User: The target is a winged helix-turn-helix domain-containing protein from Bacteroides, possibly just one domain of it.

Target sequence: MEIHLANLRYVYDSHEFYVDDRKIQVRPQSASLLLLFLKAPYYTVTKEEIISSLWRQGDSNAGDRVRRALSDLRAFFRENSVNLSIESSGYVHSLAVLKR

Starting antibody Fv: VH: EVQLVESGGGLVQPGGSLRLSCAASGFTSSLTYVHWVRQAPGKGLEWVASIYPYDDRTSYADSVKGRFTISADTSKNTAYLQMNSLRAEDTAVYYCARGSDDDYRPLLGPYFQYWGQGTLVTVSS VL: DIQMTQSPSSLSASVGDRVTITCRASQSISFLLAWYQQKPGKAPKLLIYSASNLQSGVPSRFSGSRSGTDFTLTISSLQPEDFATYYCQQGLRNPLTFGQGTKVEIK

The two are predicted to dock like this:
């Protein structure tokens, strides 16, 4: 069973990510965040959902961690030529498919 | 120009089946989320089902789970709603709807910019 | 499920009146709320998305606002063509849910 979005593919059984059929390595936190988006309705998550999914508890640094995790995932998309972006409005974040 | 056209409605007995179609034309971008929203006579709007044709992701209202199946044929720019085990409370005008024709907007949460004209389903003995 | 409680269920107003319709979400939906207009025998028409963004082609007399889980649609000066039923809809979580509707009748 697989998830496909744009040129990204995730294989459930092996927990592997592919971009344009090339296997790629994804940092654990970026993998978890990416899967949160991929499994969410309409590929849309809130800040609170990111916090609760990625970390056991929030603290005064939770907002900074969310910003860093999103930045890292954006960098992953750029570095691996993934045709996705993260569009944000307030506390809501969504994957968008880019046209090449 | 952008157009959504539903078809396949009609009169059916309880326990029967119908298949609705939603044909899209005039869109400038890839097929995005397709939704079915229904409206019983004199009543409000009720979301029924959604599909993202890109990856065939589906979701359903509890009232139709296990009885209705949404699907899409991207080669025909058409979505379908297979309705089985129909009940009197399924009587409604069924609309298909889509978000923005802009690829970016469909992924910032669903809102229904485009609607078809609706097709009437009547479930009656 | 997220319930959307819309009020009033109906109202009558004169041309030129300021009309306000409210919608309350049973839990936080952030700004993910849309407003629709529906005239008899027609499909709904999107007016406002993301709580306050006016859809292209919609007259500027329509506006939307948010305070927490309370959302407001305002028509600053009611026109004869604004006779319709209005619905809010949350877009954060499945099942997607609509308010019960507000019928606006013009005197």
């Amino acid at each position: 069973m697989e998830i496909h979005l744009a040129n990204l593919r995730y294989v459930y059984d092996s927990h592997e990510f592919y971009v344009d059929d090339r296997k790629i390595q994804v940092r654990p936190q970026s993998a978890s965040l990416l899967l949160l988006f991929l499994k969410a309705p309409y590929y849309t998550v809130t800040k609170e959902e990111i916090i609760s999914s990625l970390w056991r508890q929030g603290d005064s640094n939770a907002g900074d961690r969310v910003r860093r995790a999103l930045s890292d995932l954006r960098a992953f998309f750029r570095e691996n030529s993934v045709n996705l972006s993260i569009e944000s409005s307030g506390y809501v974040h969504s994957l968008a498919v880019l046209k090449r | 120009e952008v157009q959504l056209v539903e078809s396949g409605g009609g009169l059916v007995q309880p326990g029967g089946s119908l298949r609705l179609s939603c044909a899209a034309s005039g869109f400038t971008s890839s097929l995005t989320y397709v939704h079915w929203v229904r409206q019983a006579p004199g009543k409000g709007l009720e979301w029924v089902a959604s599909i993202y044709p890109y990856d065939d992701r589906t979701s359903y209202a509890d009232s139709v789970k296990g009885r209705f199946t949404i699907s899409a044929d991207t080669s025909k720019n058409t979505a379908y709603l297979q309705m089985n085990s129909l009940r009197a409370e399924d009587t409604a005008v069924y609309y298909c709807a889509r978000g923005s024709d802009d690829d970016y907007r469909p992924l910032l949460g669903p809102y229904f910019q485009y609607w078809g004209q609706g097709t009437l389903v009547t479930v009656s003995s | 499920d997220i319930q959307m409680t819309q009020s009033p269920s109906s109202l009558s107003a004169s041309v030129g009146d300021r009309v306000t319709i409210t919608c309350r979400a049973s839990q936080s939906i952030s700004f993910l709320l849309a407003w629709y207009q529906q005239k008899p025998g027609k499909a709904p028409k999107l007016l406002i998305y993301s709580a306050s963004n006016l859809q292209s082609g919609v007259p500027s007399r329509f506006s939307g606002s948010r305070s927490g889980t309370d959302f407001t649609l305002t028509i600053s000066s009611l026109q004869p063509e604004d006779f319709a039923t209005y619905y809010c809809q949350q877009g954060l979580r499945n099942p997607l849910t609509f308010g019960q509707g507000t019928k606006v009748e013009i005197k």

Where is the site?

Reply: It centers on the target's loop of P41, Y42 and Y43, flanked by strand and helix residues. Y42 sits among H:Y33, H:H35, H:S50, H:P110, L:N94 and L:L96. Light-chain CDR1 covers V92, and L:R93 forms a salt bridge with E49.

H: and L: mark the binder's heavy and light chains, each numbered sequentially; unprefixed residues are the target's. Every structure and binding outcome here is a prediction from a modeled interface, not a measurement.

User: What happens with S to L at position L:30 and L to S at position L:92?

Reply: Predicted affinity decreases. L:S30 rests against V92 and L:L92 grazes T46, but the variant has no reliable pose, so its contacts are unknown and neither substitution can be singled out. The starting Fv remains the working design.

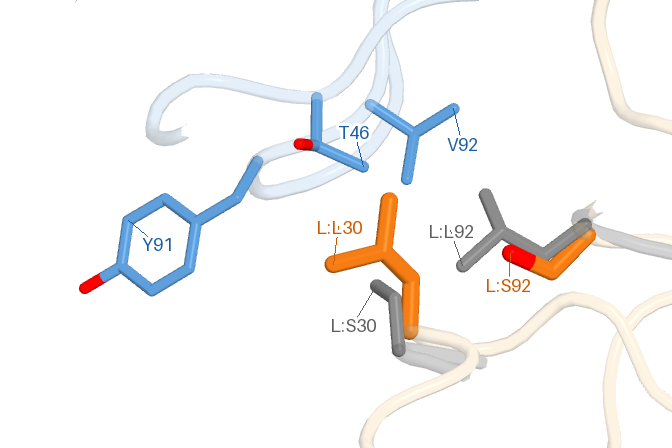
S to L at L:30 and L to S at L:92, overlaid on the earlier pose, with old side chains gray, new ones orange and target T46, Y91 and V92 blue. Dashes in these pictures mark polar contacts in a single prediction; some don't hold up in repeat predictions, and the text doesn't count them.

User: And L to S at position L:32?

Reply: This also decreases predicted affinity. Leucine makes a hydrophobic contact with V92, which small, polar serine probably cannot reproduce, though the variant's placement is uncertain.

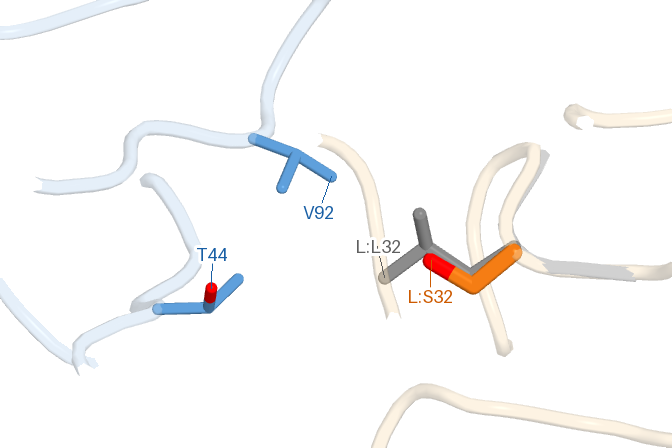
L to S at L:32, overlaid on the earlier pose near T44 and V92.

User: Y to W at position H:33?

Reply: Predicted affinity holds about steady. Tryptophan keeps the packing against Y42 but loses tyrosine's hydrogen bond to the Y42 backbone, suggesting that bond is dispensable here. The working design keeps tyrosine.

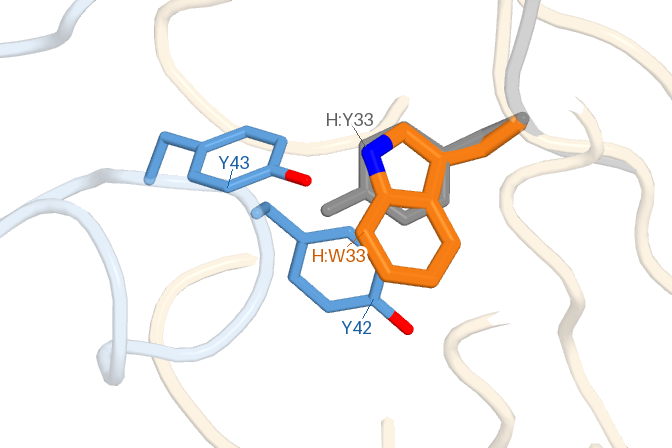
Y to W at H:33, beside Y42 and Y43.

User: S to Y at position H:50, with D to P at position H:55?

Reply: There is little change in predicted affinity. The pose shifts, position H:50 loses its hydrogen bond to Y42, and H:P55 brushes H4 where aspartate brushed I3. The contacts don't explain why that loss is tolerated. Neither substitution is kept.

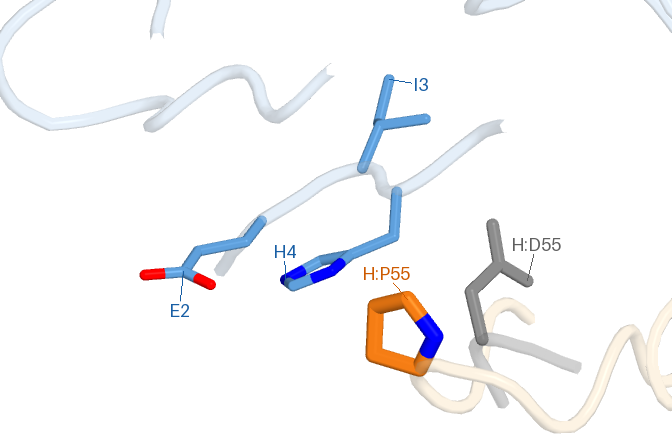
D to P at H:55 near E2, I3 and H4, with the old binder overlaid on the new pose.

User: Y to W at position H:52, plus F to L at position L:31?

Reply: Predicted affinity stays much the same, so the working design stands. Tryptophan lies against Y43 as tyrosine does. Leucine only skims S89, whereas phenylalanine covers S89 and V92, and H:R57 loses its packing on K39.

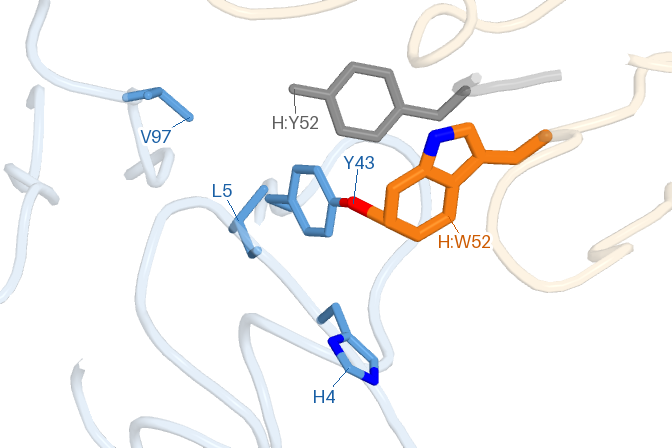
Y to W at H:52, with H4, L5, Y43 and V97.

User: T to D at position H:28?

Reply: Predicted affinity is essentially unchanged. Neither side chain has a lasting contact with the target. Elsewhere, L:R93 gains a hydrogen bond to the T44 backbone, without evident benefit. Threonine stays.

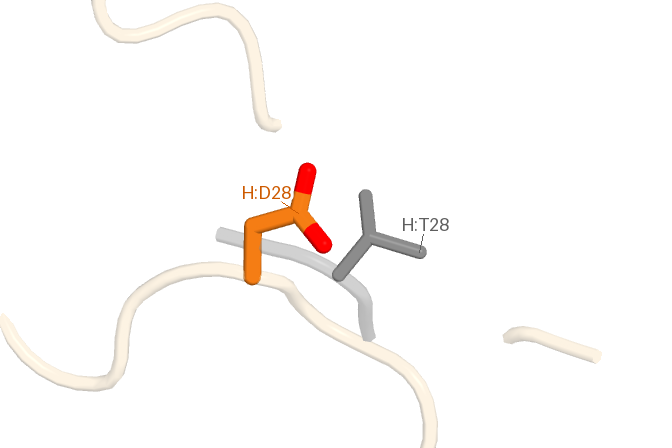
T to D at H:28, with the old binder overlaid on the new pose and no target residue close enough to draw.

User: D to N at position H:55?

Reply: Predicted affinity increases greatly. Aspartate hardly reaches I3, while asparagine hydrogen-bonds to Y43 and the H4 backbone. The pose shifts: H:Y33 bonds to the P41 backbone, H:R57 bonds to Y43, and L:N94 settles against P41.

A neutral amide can donate hydrogen bonds as well as accept them, and is easier to bury than a carboxylate, which may explain the gain. This becomes the working design.

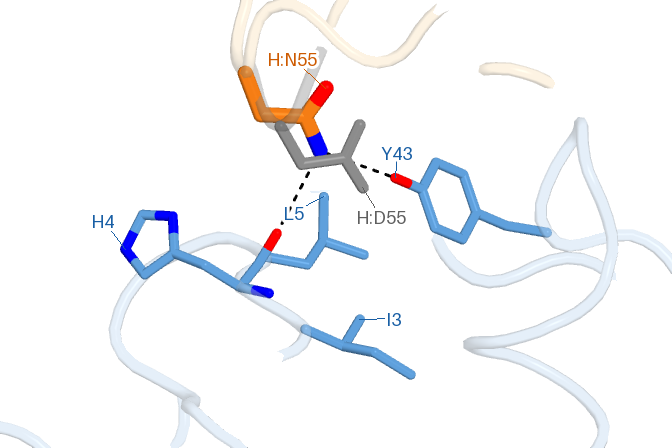
D to N at H:55, with I3, H4, L5 and Y43.

User: R to I at position H:57, and L to M at position L:32?

Reply: A large decrease in predicted affinity follows, with no dependable pose. In the working design, H:R57 bonds to Y43 and the backbone of L38, K39 and A40, and lies against P41 and Y43. Isoleucine's side chain cannot form hydrogen bonds, but methionine may also disturb the fit of L:32 against V92.

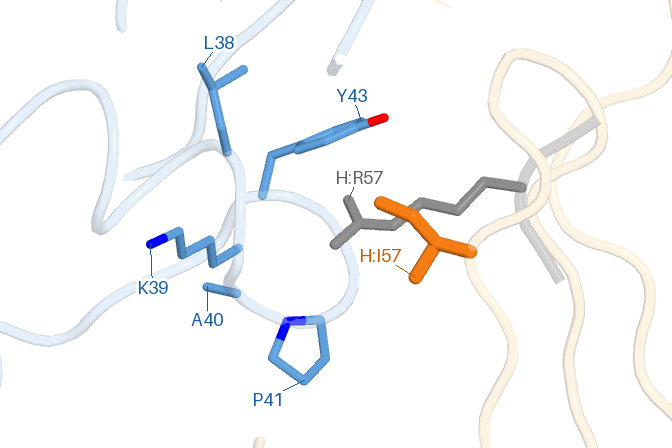
R to I at H:57, with L38, K39, A40, P41 and Y43.

User: Y to I at position H:33, with S to T at position H:50?

Reply: Predicted affinity decreases sharply. H:Y33 bonds to the P41 backbone and packs against Y42, which H:S50 hydrogen-bonds. The variant cannot be placed reliably. Losing the aromatic ring or adding a methyl group could each spoil the fit around Y42.

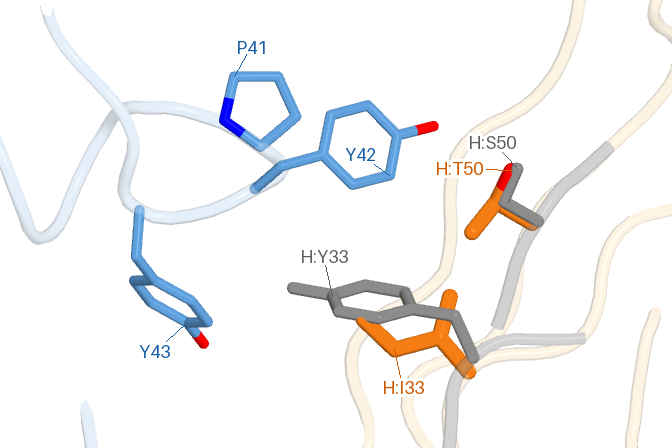
Y to I at H:33 and S to T at H:50, overlaid on the earlier pose near P41, Y42 and Y43.

User: Y to W at position H:104?

Reply: Predicted affinity barely moves. Both rings rest on V97, so the larger one seems to add nothing. Tyrosine stays.

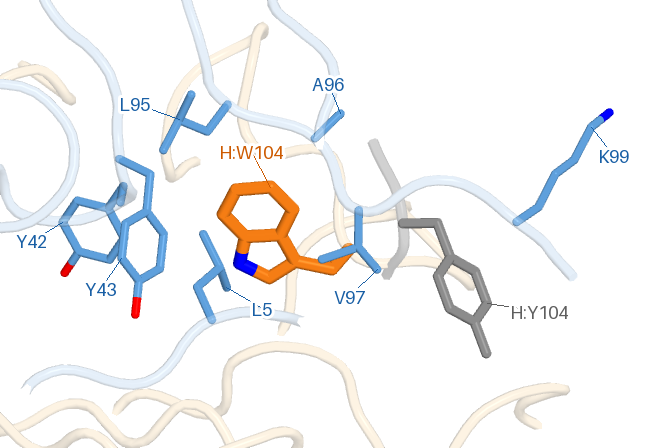
Y to W at H:104, with nearby residues including L5, A96, V97 and K99.

User: L to W at position L:32?

Reply: The decrease in predicted affinity is large, and no trustworthy pose emerges. Tryptophan may be too bulky for leucine's place against V92. Given the serine result too, this spot seems to need a particular size and shape.

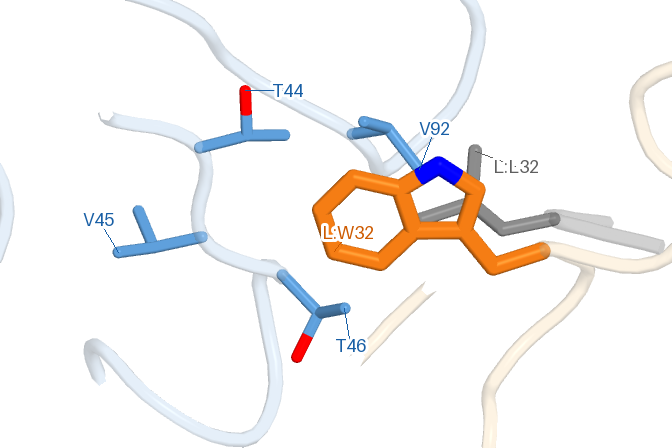
L to W at L:32, with T44, V45, T46 and V92.

User: H to F at position H:35, and Y to R at position H:52?

Reply: Together they decrease predicted affinity steeply. Phenylalanine keeps histidine's contact with Y42. Arginine keeps tyrosine's packing on Y43 and adds hydrogen bonds to Y43 and the L38 backbone. But the pose shifts, H:N55 loses its bonds to H4 and Y43, and H:Y54 leaves L5. The new bonds apparently cannot make up for those losses.

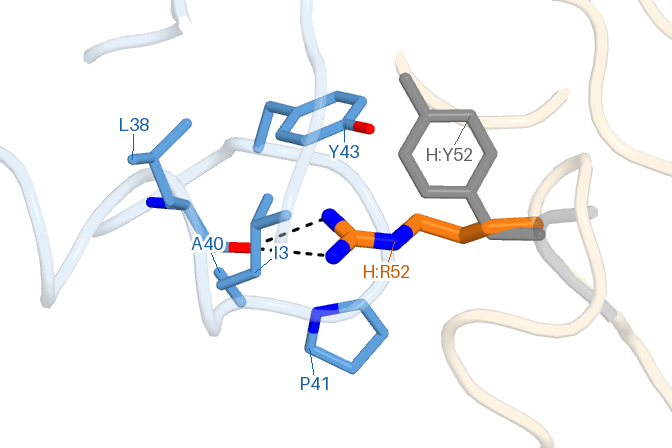
Y to R at H:52 near I3, L38, A40, P41 and Y43, with the old binder overlaid on the new pose.

User: Y to I at position H:54, and Y to F at position H:104?

Reply: Predicted affinity decreases. H:Y54 spans L5, A6 and V97, whereas isoleucine reaches only V97. The ring at H:104 moves from V97 to K99. Elsewhere, H:P106 replaces H:L107 against E87, the H:L107 backbone bonds to S94, and L:R93 packs against E49. Poorer coverage of the hydrophobic patch around L5 and V97 is a plausible cause.

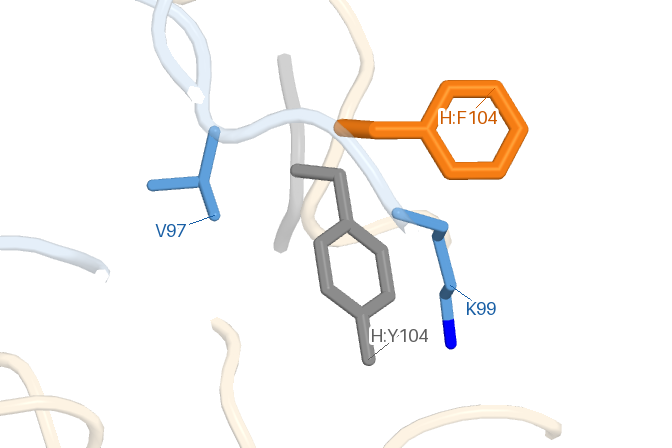
Y to F at H:104, with V97 and K99.

User: L to E at position H:108?

Reply: Predicted affinity is about level. Neither residue engages the target consistently, which probably explains why the charge is tolerated. Neighboring H:L107 gains contact with V92 and H93, but the working design stays as it is.

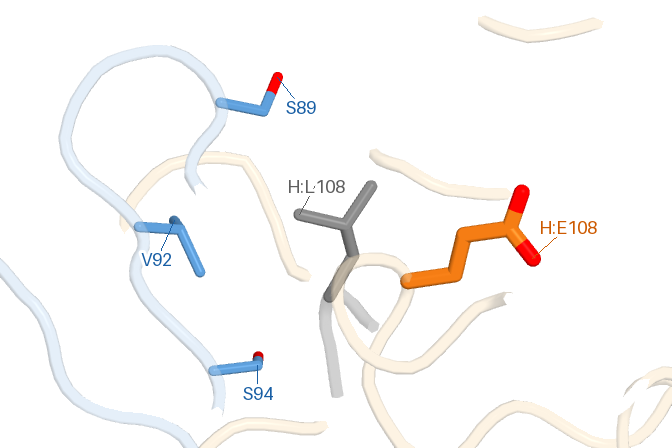
L to E at H:108, near S89, V92 and S94.

User: G to R at position H:109?

Reply: Predicted affinity increases. Glycine has no stable contact, while arginine lies against Y42 and hydrogen-bonds to the backbone of Y42 and L95. Its length and hydrogen-bond donors appear to suit a bridge between loop and strand. H:P106 also takes over E87 from H:L107, which now meets V92. The substitution joins H:N55 in the working design.

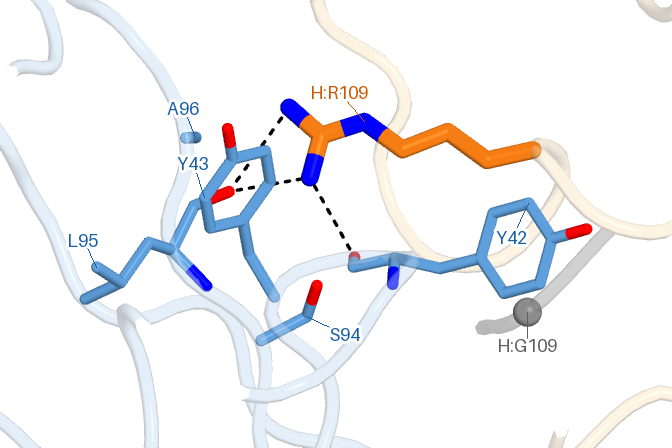
G to R at H:109 near Y42, Y43, S94, L95 and A96, with the old binder overlaid on the new pose.

User: P to M at position H:106?

Reply: That decreases predicted affinity. Proline nestles against E87, S94, L95 and A96; methionine holds none of them. The pose shifts, with H:Y54 trading L5 and its A6 backbone bond for H4, H:Y33 switching its backbone bond from P41 to Y42, and H:L107 reaching V97. Proline's rigid ring may hold CDR-H3 in shape against the strands.

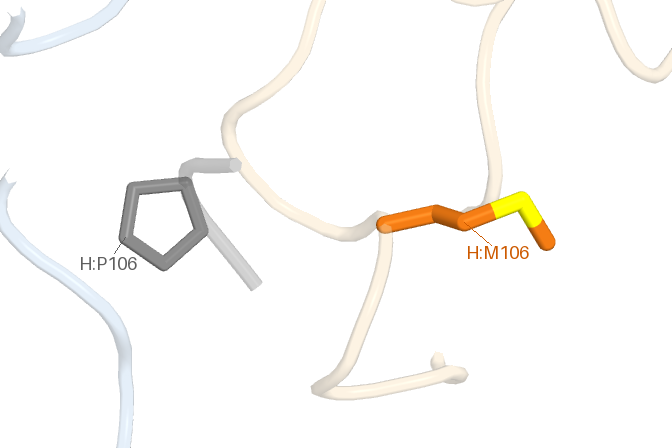
P to M at H:106, with the old binder overlaid on the new pose and no target residue close enough to draw.

User: Y to W at position H:33, with D to S at position H:101?

Reply: The pair increases predicted affinity and enters the working design. Tryptophan gives up the P41 backbone bond but covers Y43 as well as Y42. Neither residue at H:101 contacts the target steadily. L:L92 gains packing on E49, while H:Y54 loses its A6 bond and H:P106 leaves A96.

Broader aromatic packing may help, but tryptophan alone makes no predicted difference in the starting Fv, so the credit cannot be assigned.

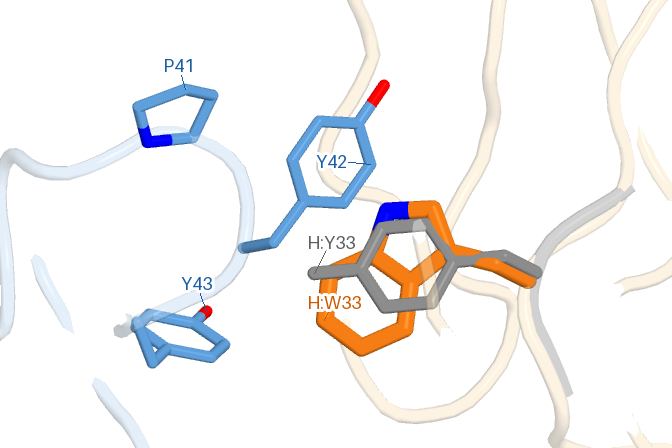
Y to W at H:33, with P41, Y42 and Y43.

User: S to F at position H:29, and F to Y at position L:31?

Reply: Predicted affinity decreases markedly, so this step is not kept. Position H:29 has no lasting contact either way, and the ring at L:31 moves from S89 and V92 to Y91. H:T28 gains K99 and H:L31 gains V97, but H:R109 loses its hold on Y42 and L95, which may be the costliest change.

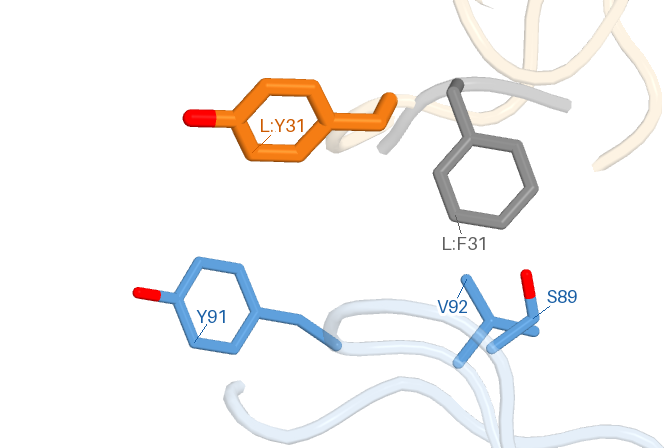
F to Y at L:31, with S89, Y91 and V92.

User: Which design is best overall, and what does this target want?

Reply: The best carries H:W33, H:N55, H:S101 and H:R109. Its predicted affinity is far above the start's, and its modeled interface is confident.

Final sequence: VH: EVQLVESGGGLVQPGGSLRLSCAASGFTSSLTWVHWVRQAPGKGLEWVASIYPYNDRTSYADSVKGRFTISADTSKNTAYLQMNSLRAEDTAVYYCARGSSDDYRPLLRPYFQYWGQGTLVTVSS VL: DIQMTQSPSSLSASVGDRVTITCRASQSISFLLAWYQQKPGKAPKLLIYSASNLQSGVPSRFSGSRSGTDFTLTISSLQPEDFATYYCQQGLRNPLTFGQGTKVEIK

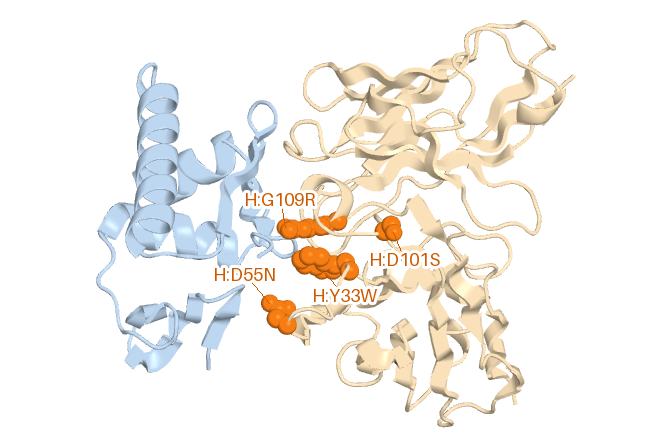
The final complex, with the target pale blue, the binder pale orange and side chains that differ from the start as orange spheres.

The predictions favor enclosing Y42 and Y43 with rings at H:33, H:35 and H:52, backed by hydrogen bonds to Y42 from H:S50 and L:N94. They also favor polar side chains that reach the target's backbone: asparagine at H:55, where a single substitution gives a large gain, and arginine at H:57 and H:109.

Along the strands, they favor fitted hydrophobic contacts: H:Y54 over L5 and V97, H:P106 against E87 and S94, and L:F31 and L:L32 on V92. L:R93 keeps its salt bridge with E49.

They argue against serine or tryptophan at L:32, methionine at H:106, and changes that win new contacts while dislodging H:N55 or H:R109. Support for the residues at H:35, H:50, H:52, H:54, H:57 and L:31 is less direct, since those positions change only in paired substitutions.